Designing a minibinder against a DUF2914 domain

A surface of beta strands and loops poses a mixed chemical problem. It offers nonpolar side chains to bury, but among them lie charges and backbone groups that need new partners when water is pushed away. Here the surface belongs to a DUF2914 domain-containing protein from a Gammaproteobacteria bacterium, and the binder is a three-helix protein of 75 residues. All structures and binding outcomes below are computed, not measured.

Target sequence: MKRHLQRIRIGTLALLTTLIFAAPLTAGAEPAATDSETYTPRGSVARTAFTTAIEDREPVDNLVQVPNSIGRIYFFSDLRGLDGEIVTHRWEYNGQVMAEVKFRVGSGPRWRVYSSKNLLPEWTGKWTVVVLDEAGWPLKASMFEYFDADQDSLPTHQ

Starting binder: QSEEFERKFQEFLEYFRKYEERYKSGKSSSDFLRKAEKKFDELREIMYKRDGSPEGREEFLELMRKTGFLSPAKQ

This is the structural model for those sequences.
Amino acid sequence: MKRHLQRIRIGTLALLTTLIFAAPLTAGAEPAATDSETYTPRGSVARTAFTTAIEDREPVDNLVQVPNSIGRIYFFSDLRGLDGEIVTHRWEYNGQVMAEVKFRVGSGPRWRVYSSKNLLPEWTGKWTVVVLDEAGWPLKASMFEYFDADQDSLPTHQ
Amino acid sequence: QSEEFERKFQEFLEYFRKYEERYKSGKSSSDFLRKAEKKFDELREIMYKRDGSPEGREEFLELMRKTGFLSPAKQ
């Protein structure tokens, strides 16, 4: 049996090296009205927060751990350089996309958006929100741990 | 150059795997998660500057999905 098929590295081998090798191409060509395949990202995410509330368009806190006594959490992002684009908050949990919330970004040097998610108490673990630009680049990935406040499972005491 | 990406990717993996290990053991893990997030930003910037094409994006996304840091695309 020659074909161990064990994840044969068919693409693996070239993956990393080919990726890096292709990087130089984007430097030269840009008069580029016709070459829509060349993408130079212009936007960024200046700040993010997982928060219990938004007041005056700002997060009131910035949590990395969220007890499951909290049933709704907000994700705030402060966007720069994305005027007129559609930006997505993609909520992920346990290997699945749980929600996508889209925003059309307005004019100005910065644009603040937020989304929220109602959480079932049993959805403990790592939650991720990926901020995607219109082309699909992951501008930011932010995470929190949703934990069971009633069960500190460490057997450190009696 | 490619060494910079590989070095930072190994740092990212160290932080993310440490986070996973500590979370599974019920230990404090959030510092490592934050460090992994910061390394993700650094890796994205390197990839951005080297290959901002749709192919470069998909390779970066696929790499992050293979680590478990990101989830597969919506079906």
């Amino acid at each position: 049996m020659k074909r161990h098929l064990q994840r044969i590295r068919i693409g693996t081998l070239a993956l990393l090296t080919t990726l890096i090798f292709a990087a130089p191409l984007t430097a030269g060509a840009e008069p580029a009205a016709t070459d829509s395949e060349t993408y130079t990202p212009r936007g960024s995410v200046a700040r993010t927060a997982f928060t219990t509330a938004i007041e005056d368009r700002e997060p009131v806190d910035n949590l990395v751990q969220v007890p499951n006594s909290i049933g709704r959490i907000y994700f705030f992002s402060d966007l720069r350089g994305l005027d007129g684009e559609i930006v997505t908050h993609r909520w992920e949990y346990n290997g699945q996309v749980m929600a996508e919330v889209k925003f059309r970004v307005g004019s100005g040097p910065r644009w603040r958006v937020y989304s929220s998610k109602n959480l079932l108490p049993e959805w403990t673990g790592k939650w991720t929100v990926v901020v995607l630009d219109e082309a699909g680049w992951p501008l930011k990935a932010s995470m929190f741990e949703y934990f069971d406040a009633d069960q500190d499972s460490l057997p450190t005491h009696q | 150059q490619s060494e910079e990406f590989e070095r930072k990717f190994q740092e990212f993996l160290e932080y993310f795997r440490k986070y996973e290990e500590r979370y599974k053991s019920g230990k404090s893990s959030s510092d490592f998660l934050r460090k992994a997030e910061k390394k993700f930003d650094e890796l994205r910037e390197i990839m951005y500057k080297r290959d901002g094409s749709p192919e470069g994006r998909e390779e970066f996304l696929e790499l992050m999905r293979k680590t478990g840091f990101l989830s597969p695309a919506k079906q």

Each variant edits the template, meaning the best binder so far, and replaces it only if predicted to bind better.

Binder Arg44, in helix 2, lies against target Trp137 and Leu139 and hydrogen-bonds to the backbone of Pro138 and Leu139. Is Arg44Ser beneficial, detrimental or neutral?

Prediction: Beneficial. Serine keeps the bond to target Pro138 and adds hydrogen bonds to Arg42 and Trp137. The binder shifts, and its Tyr48 bonds to the backbone of target Thr40. A short polar side chain probably lets the helix settle against these loops. Ser44 enters the template.

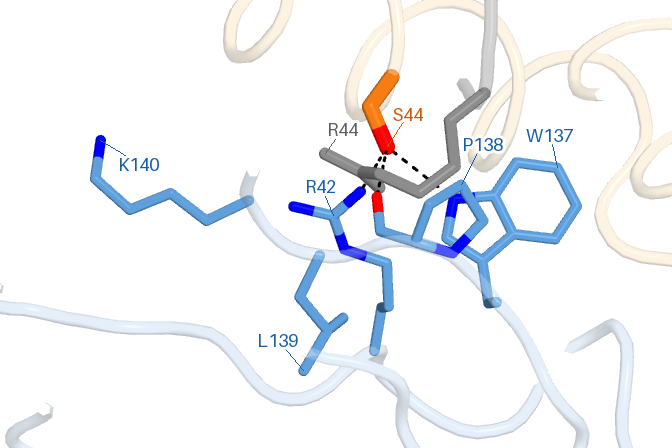
Arg44Ser, with the old side chain gray, the new one orange, and target Arg42 and Trp137 through Lys140 blue. Dashes in these pictures mark polar contacts in a single prediction; the discussion ignores those that don't recur across predictions.

Binder Tyr19 in helix 1 rests on target Lys126 and Glu145, Arg34 in helix 2 meets target Val64, and loop residue Gly68 grazes target Lys126. How does Tyr19Glu/Arg34Asn/Gly68Asp affect the bound state?

Prediction: It is greatly destabilised. Glu19 has no lasting contact and Asn34 only brushes target Val64, although the Asp68 backbone bonds to target Lys126. Lost packing by two large side chains is a plausible cause, but the edits cannot be separated.

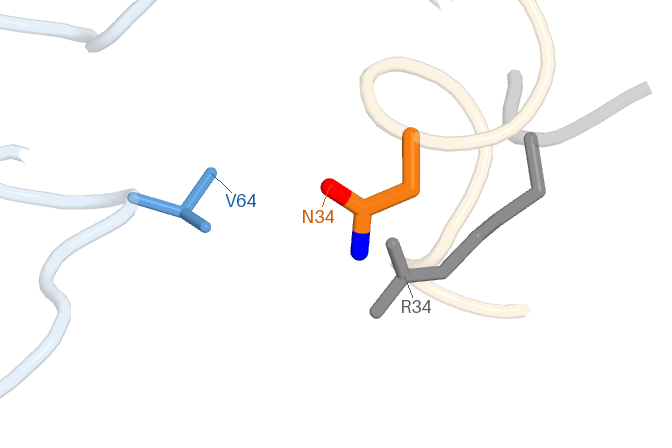
Arg34Asn beside target Val64, with the old binder overlaid on the new pose.

In helix 2, binder Arg34 contacts target Val64, while Phe40 covers target Pro138, Lys140 and Ala141. Lys66 in helix 3 has no regular partner. If we make Arg34Thr/Phe40Met/Lys66Val, do we lose affinity?

Prediction: Yes, affinity falls sharply. Thr34 and Val66 make no stable contact, Met40 retains only target Pro138 and Ala141, and binder Ser44 loses its bond to target Trp137. Shortening Arg34 may again contribute, as may exchanging a flat ring for a flexible chain.

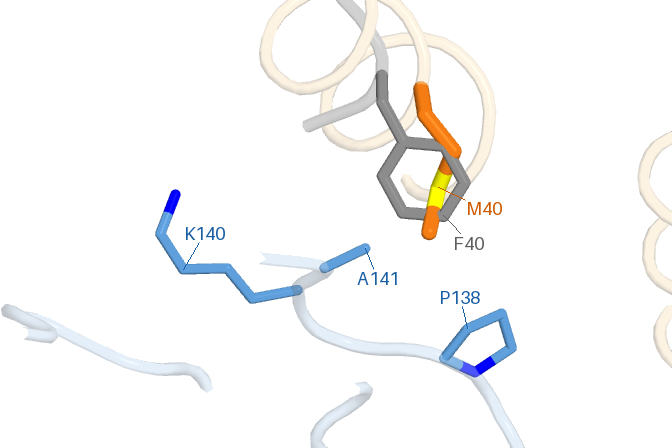
Phe40Met with target Pro138, Lys140 and Ala141.

Binder Tyr19 sits against target Lys126 and Glu145, Glu45 in helix 2 skims target Arg42, and Arg65 in helix 3 has no settled contact. What is the binding verdict on Tyr19His/Glu45Asn/Arg65Gln?

Prediction: Unfavorable, with weaker binding. His19 hydrogen-bonds to target Glu145, but neither new amide engages the target, and binder Ser29 and Tyr48 lose hydrogen bonds. One new polar contact may not repay the loss of tyrosine's broader packing, though the other edits could share the cost.

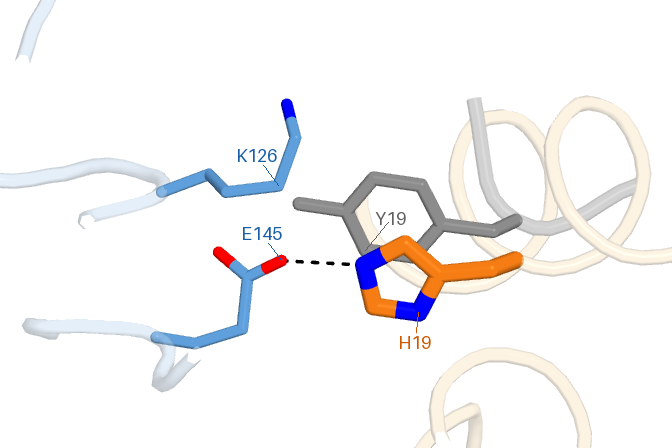
Tyr19His with target Lys126 and Glu145.

Binder Tyr48, in helix 2, bonds to the backbone of target Thr40 and leans on Arg42 and Trp137. How is binding affected by Tyr48Arg?

Prediction: Hardly at all. Arginine stays against target Trp137 and forms a salt bridge with Asp133. The new charge pair may simply offset contacts lost as the binder moves. The template keeps tyrosine.

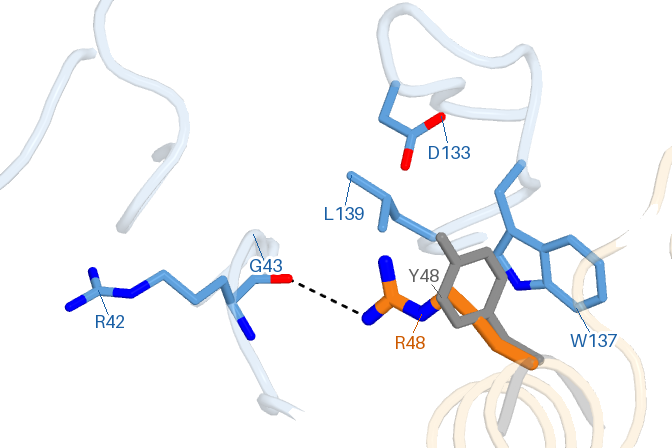
Tyr48Arg with target Arg42, Asp133 and Trp137, the old binder superimposed on the new pose.

In helix 3, binder Arg57 bonds to the backbone of target Ala135 and lies along Gly136 and Trp137. Binder Phe60 and Leu61 both touch target Pro138. Which label fits Arg57Glu/Phe60Ala/Leu61Met: beneficial, detrimental or neutral?

Prediction: Strongly detrimental. Glu57 lacks the backbone bond and approaches the like charge of target Asp133. Ala60 touches target Trp137 instead of Pro138, while Met61 stays on that proline. Repulsion and reduced nonpolar burial are both likely contributors.

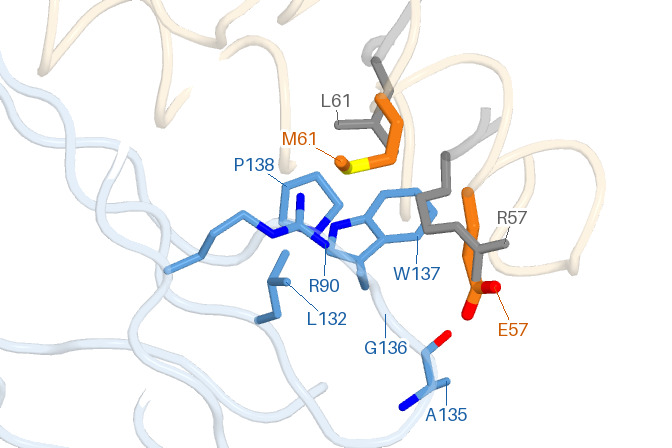
Arg57Glu and Leu61Met with target Arg90, Leu132 and Ala135 through Pro138.

Binder Lys66, in helix 3, holds no target residue steadily. What does Lys66Glu do to the bound state?

Prediction: Its stability is essentially unaltered. The pose moves, but glutamate finds no partner either, suggesting that charge matters little here.

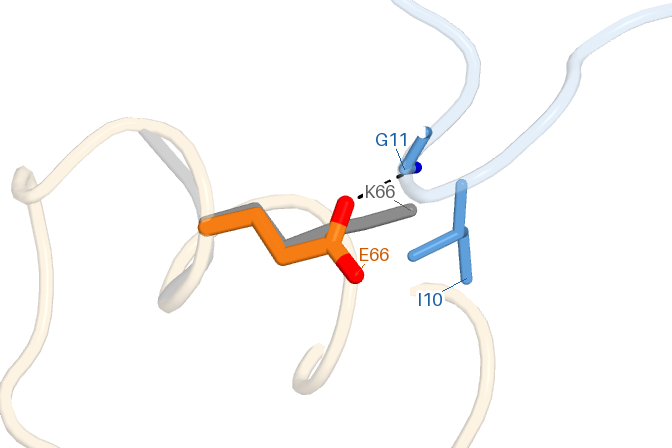
Lys66Glu with target Ile10 and Gly11, the old binder overlaid on the new pose.

Binder Glu21, in helix 1, makes no persistent target contact. Does Glu21Trp cost affinity?

Prediction: No, affinity is kept. Tryptophan also stays out of the interface, and a large ring presumably earns nothing without a surface to cover.

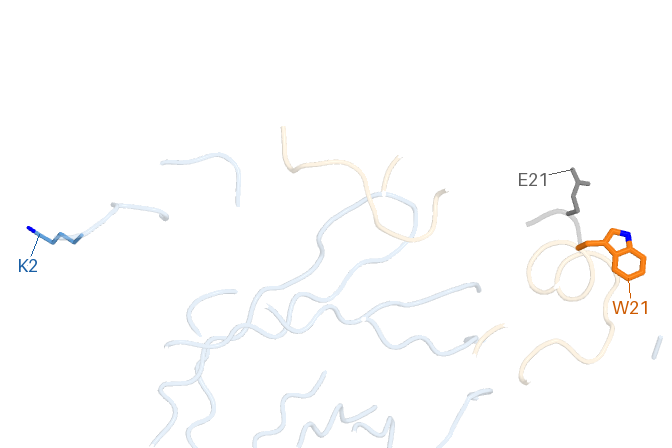
Glu21Trp with target Lys2.

Binder Glu20 in helix 1 has no stable contact, Ser30 in helix 2 grazes target Val64, Gln65 and Glu145, and Leu61 in helix 3 rests on target Pro138. What is the verdict on Glu20Lys/Ser30Arg/Leu61Phe?

Prediction: Favorable, with stronger binding. Arg30 lies against target Val64 and bonds to the backbone of Asn62. Phe61 spans target Arg90 and Pro138, while Lys20 remains unengaged. The binder shifts, bringing its Phe16 and Tyr19 onto target Met143. Longer reach at position 30 and a broader face at 61 may both help, though neither is tested alone. All three edits join Ser44 in the template.

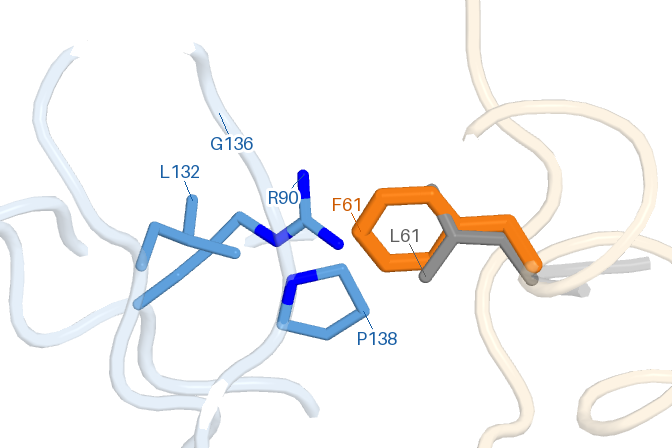
Leu61Phe with target Arg90, Leu132, Gly136 and Pro138, the old binder superimposed on the new pose.

In the binder's loops, Ser29 brushes target Gln65, and Ser71 skims target Glu92, Asn94, Gly95 and Lys126. Lys35 in helix 2 has no regular partner. How does binding respond to Ser29Pro/Lys35Glu/Ser71Thr?

Prediction: Negatively. Yet Pro29 settles on target Gln65, and Thr71 bonds to target Glu92 and touches Gly95. These added contacts do not explain the decline.

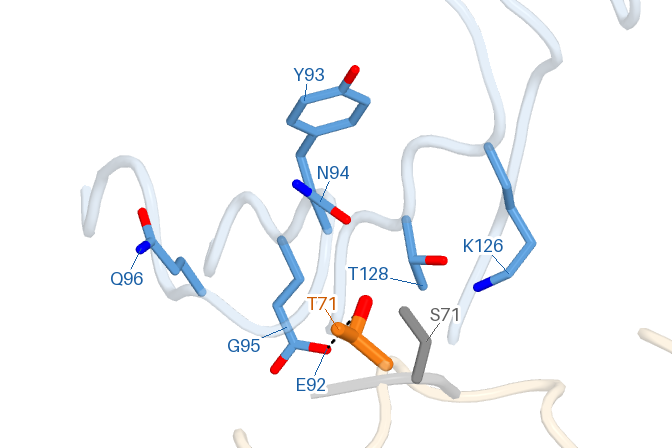
Ser71Thr with target Glu92 through Gln96, Lys126 and Thr128.

In helix 2, binder Glu37 touches target Ser142 and bonds to the backbone of Met143, while Asp41 forms a salt bridge with target Lys140. Binder Phe60 covers target Pro138. Is Glu37Gln/Asp41Val/Phe60Tyr beneficial, detrimental or neutral?

Prediction: Detrimental, by a wide margin. Gln37 loses the backbone bond and only skims the strand. Val41 touches target Lys140 without pairing with its charge, and Tyr60 meets target Trp137 and Pro138. A looser hold on the strand may be responsible, or the added hydroxyl may fit poorly.

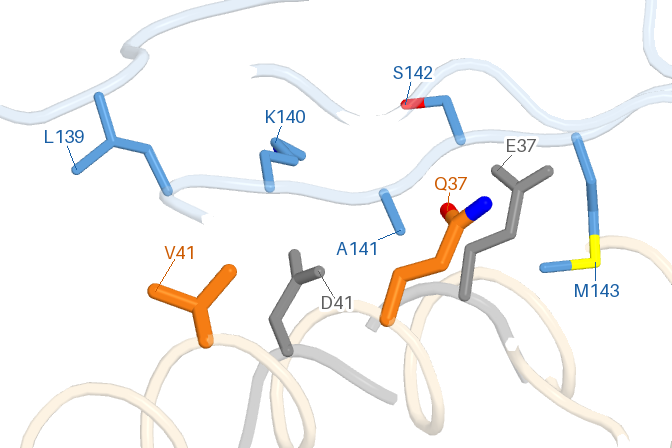
Asp41Val and Glu37Gln along target Leu139 through Met143.

Binder Ser25, in helix 1, lacks a lasting target contact. How would you characterise the impact of Ser25Asn on the bound state?

Prediction: It is about as stable as before. Asparagine is likewise unengaged, so this exchange of small polar residues probably matters little to the interface.

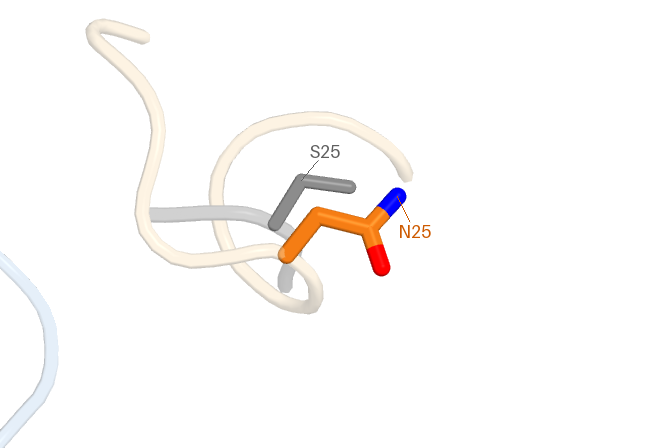
Ser25Asn, with no target residue near enough to draw.

The backbone of binder Gly52, in the loop after helix 2, hydrogen-bonds to target Trp137. If we make Gly52Pro, do we lose affinity?

Prediction: No, affinity holds. Proline, which has no backbone NH, merely brushes target Trp137. Either the bond is worth little, or new contacts by binder Ser71 and Lys74 compensate.

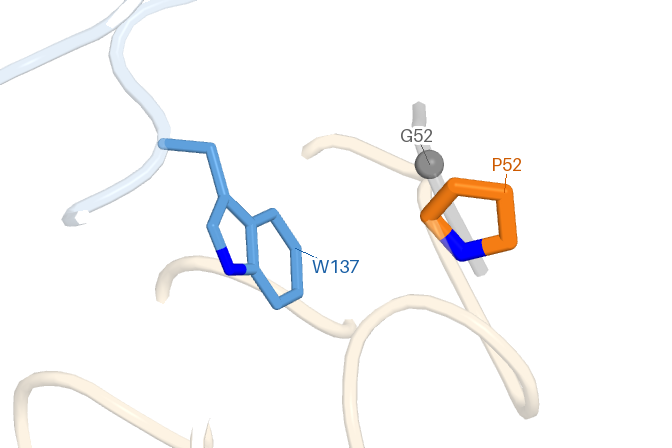
Gly52Pro beside target Trp137.

Binder Arg65 now sits near the like charge of target Arg90, Lys66 has no partner, and Ser71 lightly touches target Glu92, Asn94, Gly95 and Lys126. What is the binding verdict on Arg65His/Lys66Gln/Ser71Arg?

Prediction: Indifferent, with no real change. His65 and Gln66 make no stable contact. Arg71 forms a salt bridge with target Glu92 and lies on Gly95 and Val97, but itself approaches Arg90. Relocated repulsion, and binder Phe16 leaving target Met143, may cancel the gains.

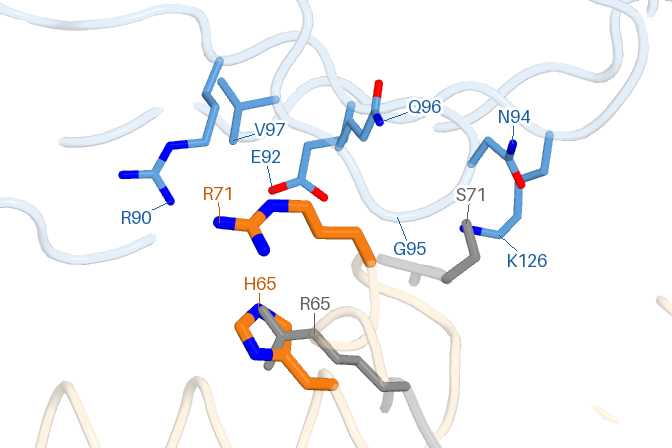
Ser71Arg and Arg65His with target Arg90, Glu92, Gly95 and Val97.

Binder Phe69, in the loop after helix 3, rests on target Ala141 and Met143 while its backbone bonds to target Lys126 and Thr128. How is binding affected by Phe69Tyr?

Prediction: It isn't, really. The ring keeps its packing and gains a hydrogen bond to the backbone of target Ala141. The bond to target Thr128 disappears, as does that between binder Glu37 and target Met143, so the trade appears even.

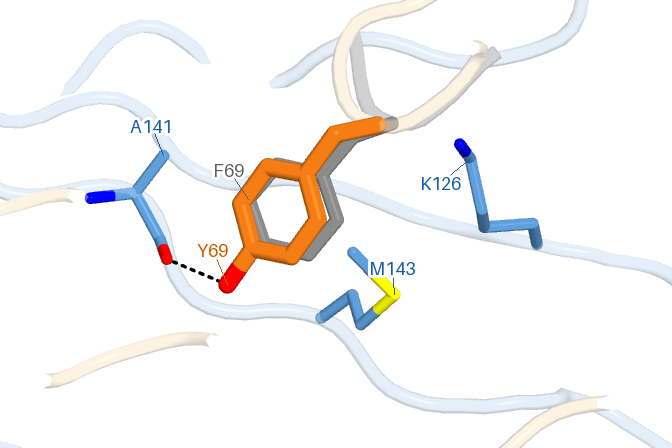
Phe69Tyr with target Lys126, Ala141 and Met143.

Binder Arg50, at the end of helix 2, has no consistent target contact. Should Arg50Tyr be labelled beneficial, detrimental or neutral?

Prediction: Neutral. Tyrosine finds no partner either, which probably accounts for the tolerance. Hydrogen bonds appear elsewhere without a clear benefit.

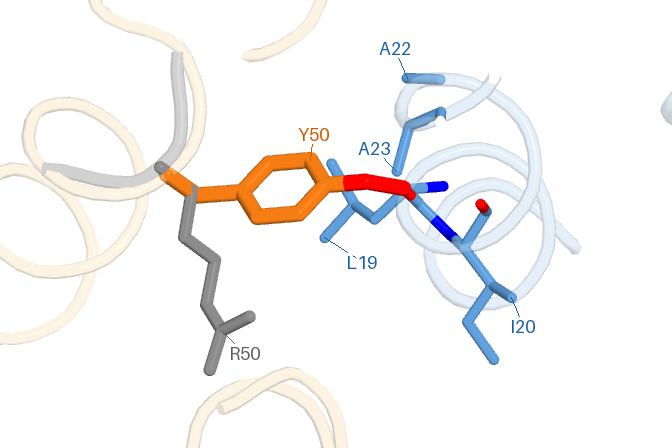
Arg50Tyr with target Leu19, Ile20, Ala22 and Ala23, the old binder overlaid on the new pose.

In helix 2, binder Glu45 now bonds to target Tyr39 and forms a salt bridge with Arg42, while Lys49 lies against target Tyr39. Asp51 in the following loop grazes target Trp137. How does Glu45Thr/Lys49Val/Asp51Phe affect the bound state?

Prediction: It is destabilised. Thr45 scarcely reaches target Arg42, Val49 loses contact, and Phe51 only brushes target Trp137. Binder Tyr48 also leaves target Tyr39. The likely cost is release of this target loop, perhaps compounded by placing beta-branched residues in a helix.

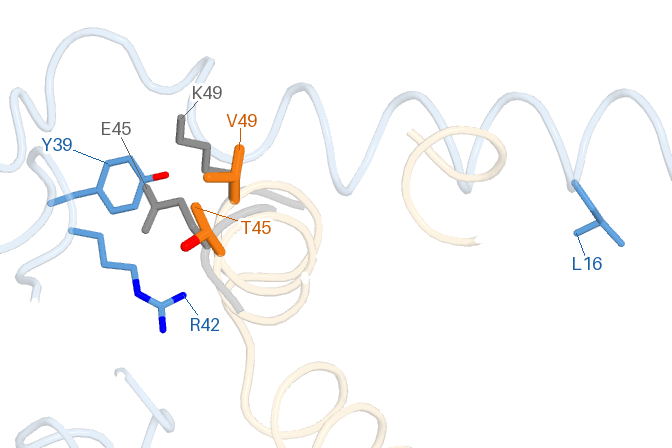
Glu45Thr and Lys49Val with target Leu16, Tyr39 and Arg42.

Binder Asp41, in helix 2, pairs with the charge of target Lys140. Do we lose affinity with Asp41Ala?

Prediction: No, affinity is kept. Alanine touches target Lys140, and the salt bridge seems dispensable, perhaps because water competes well for both charges. This suggests that the large loss with Glu37Gln/Asp41Val/Phe60Tyr involves more than that bridge, although valine could carry its own penalty.

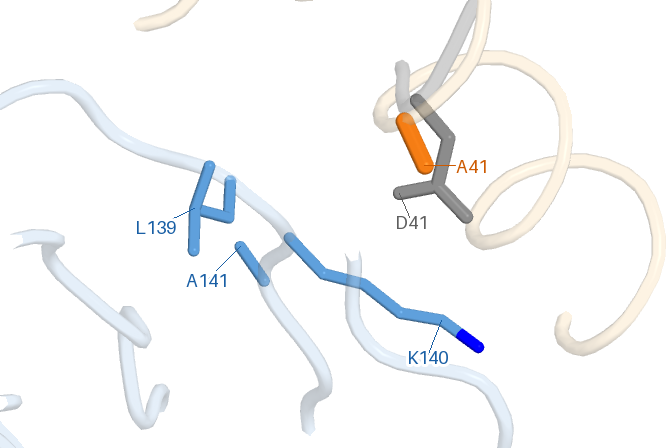
Asp41Ala with target Leu139, Lys140 and Ala141.

Binder Gly56, in helix 3, makes only glancing contact with target Trp137. What is the verdict on Gly56Ala?

Prediction: Indifferent, with binding much the same. Alanine rests against target Trp137, but one methyl group probably buries too little surface to matter.

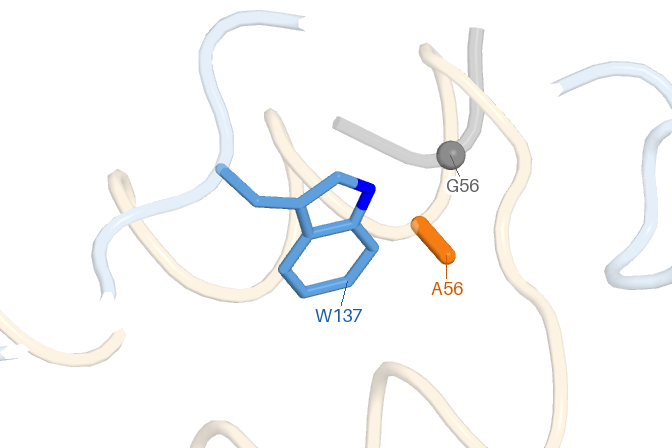
Gly56Ala beside target Trp137.

The best design overall carries Glu20Lys/Ser30Arg/Arg44Ser/Leu61Phe. It is predicted to bind far better than the starting binder, and its interface is modelled with confidence.

Final binder: QSEEFERKFQEFLEYFRKYKERYKSGKSSRDFLRKAEKKFDELSEIMYKRDGSPEGREEFFELMRKTGFLSPAKQ

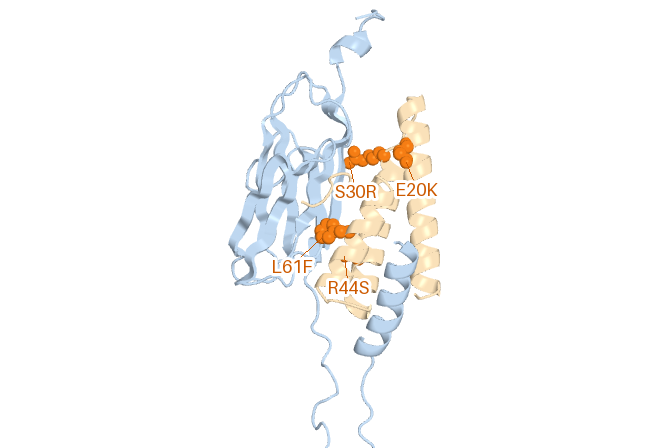
The whole final complex, with the target pale blue, the binder pale orange, and side chains that differ from the start as orange spheres.

The predictions favor a binder that covers two nonpolar patches with large side chains. Binder Phe40, Met47, Tyr48, Phe60 and Phe61 surround target Trp137 and Pro138, while binder Phe16, Tyr19, Leu33 and Phe69 gather on target Met143. At binder position 44 they favor a small polar serine over arginine, the only gain traced to a single edit. A long Arg30 and an aromatic Phe61 are favored as part of a set with Lys20.

Around these patches, the predictions favor keeping binder Glu37 and Arg57 on the target backbone, Arg34 near target Asn62, and Glu45 and Lys49 on the target loop bearing Tyr39 and Arg42. They disfavor shortening Arg34, placing an acid near target Asp133, or replacing binder Tyr19, Phe40 or Phe60, though each warning rests on combined edits. Little predicted affinity depends on the salt bridge to target Lys140, or on the substitutions tried at binder positions 21, 25, 50 and 66, which lie outside the interface.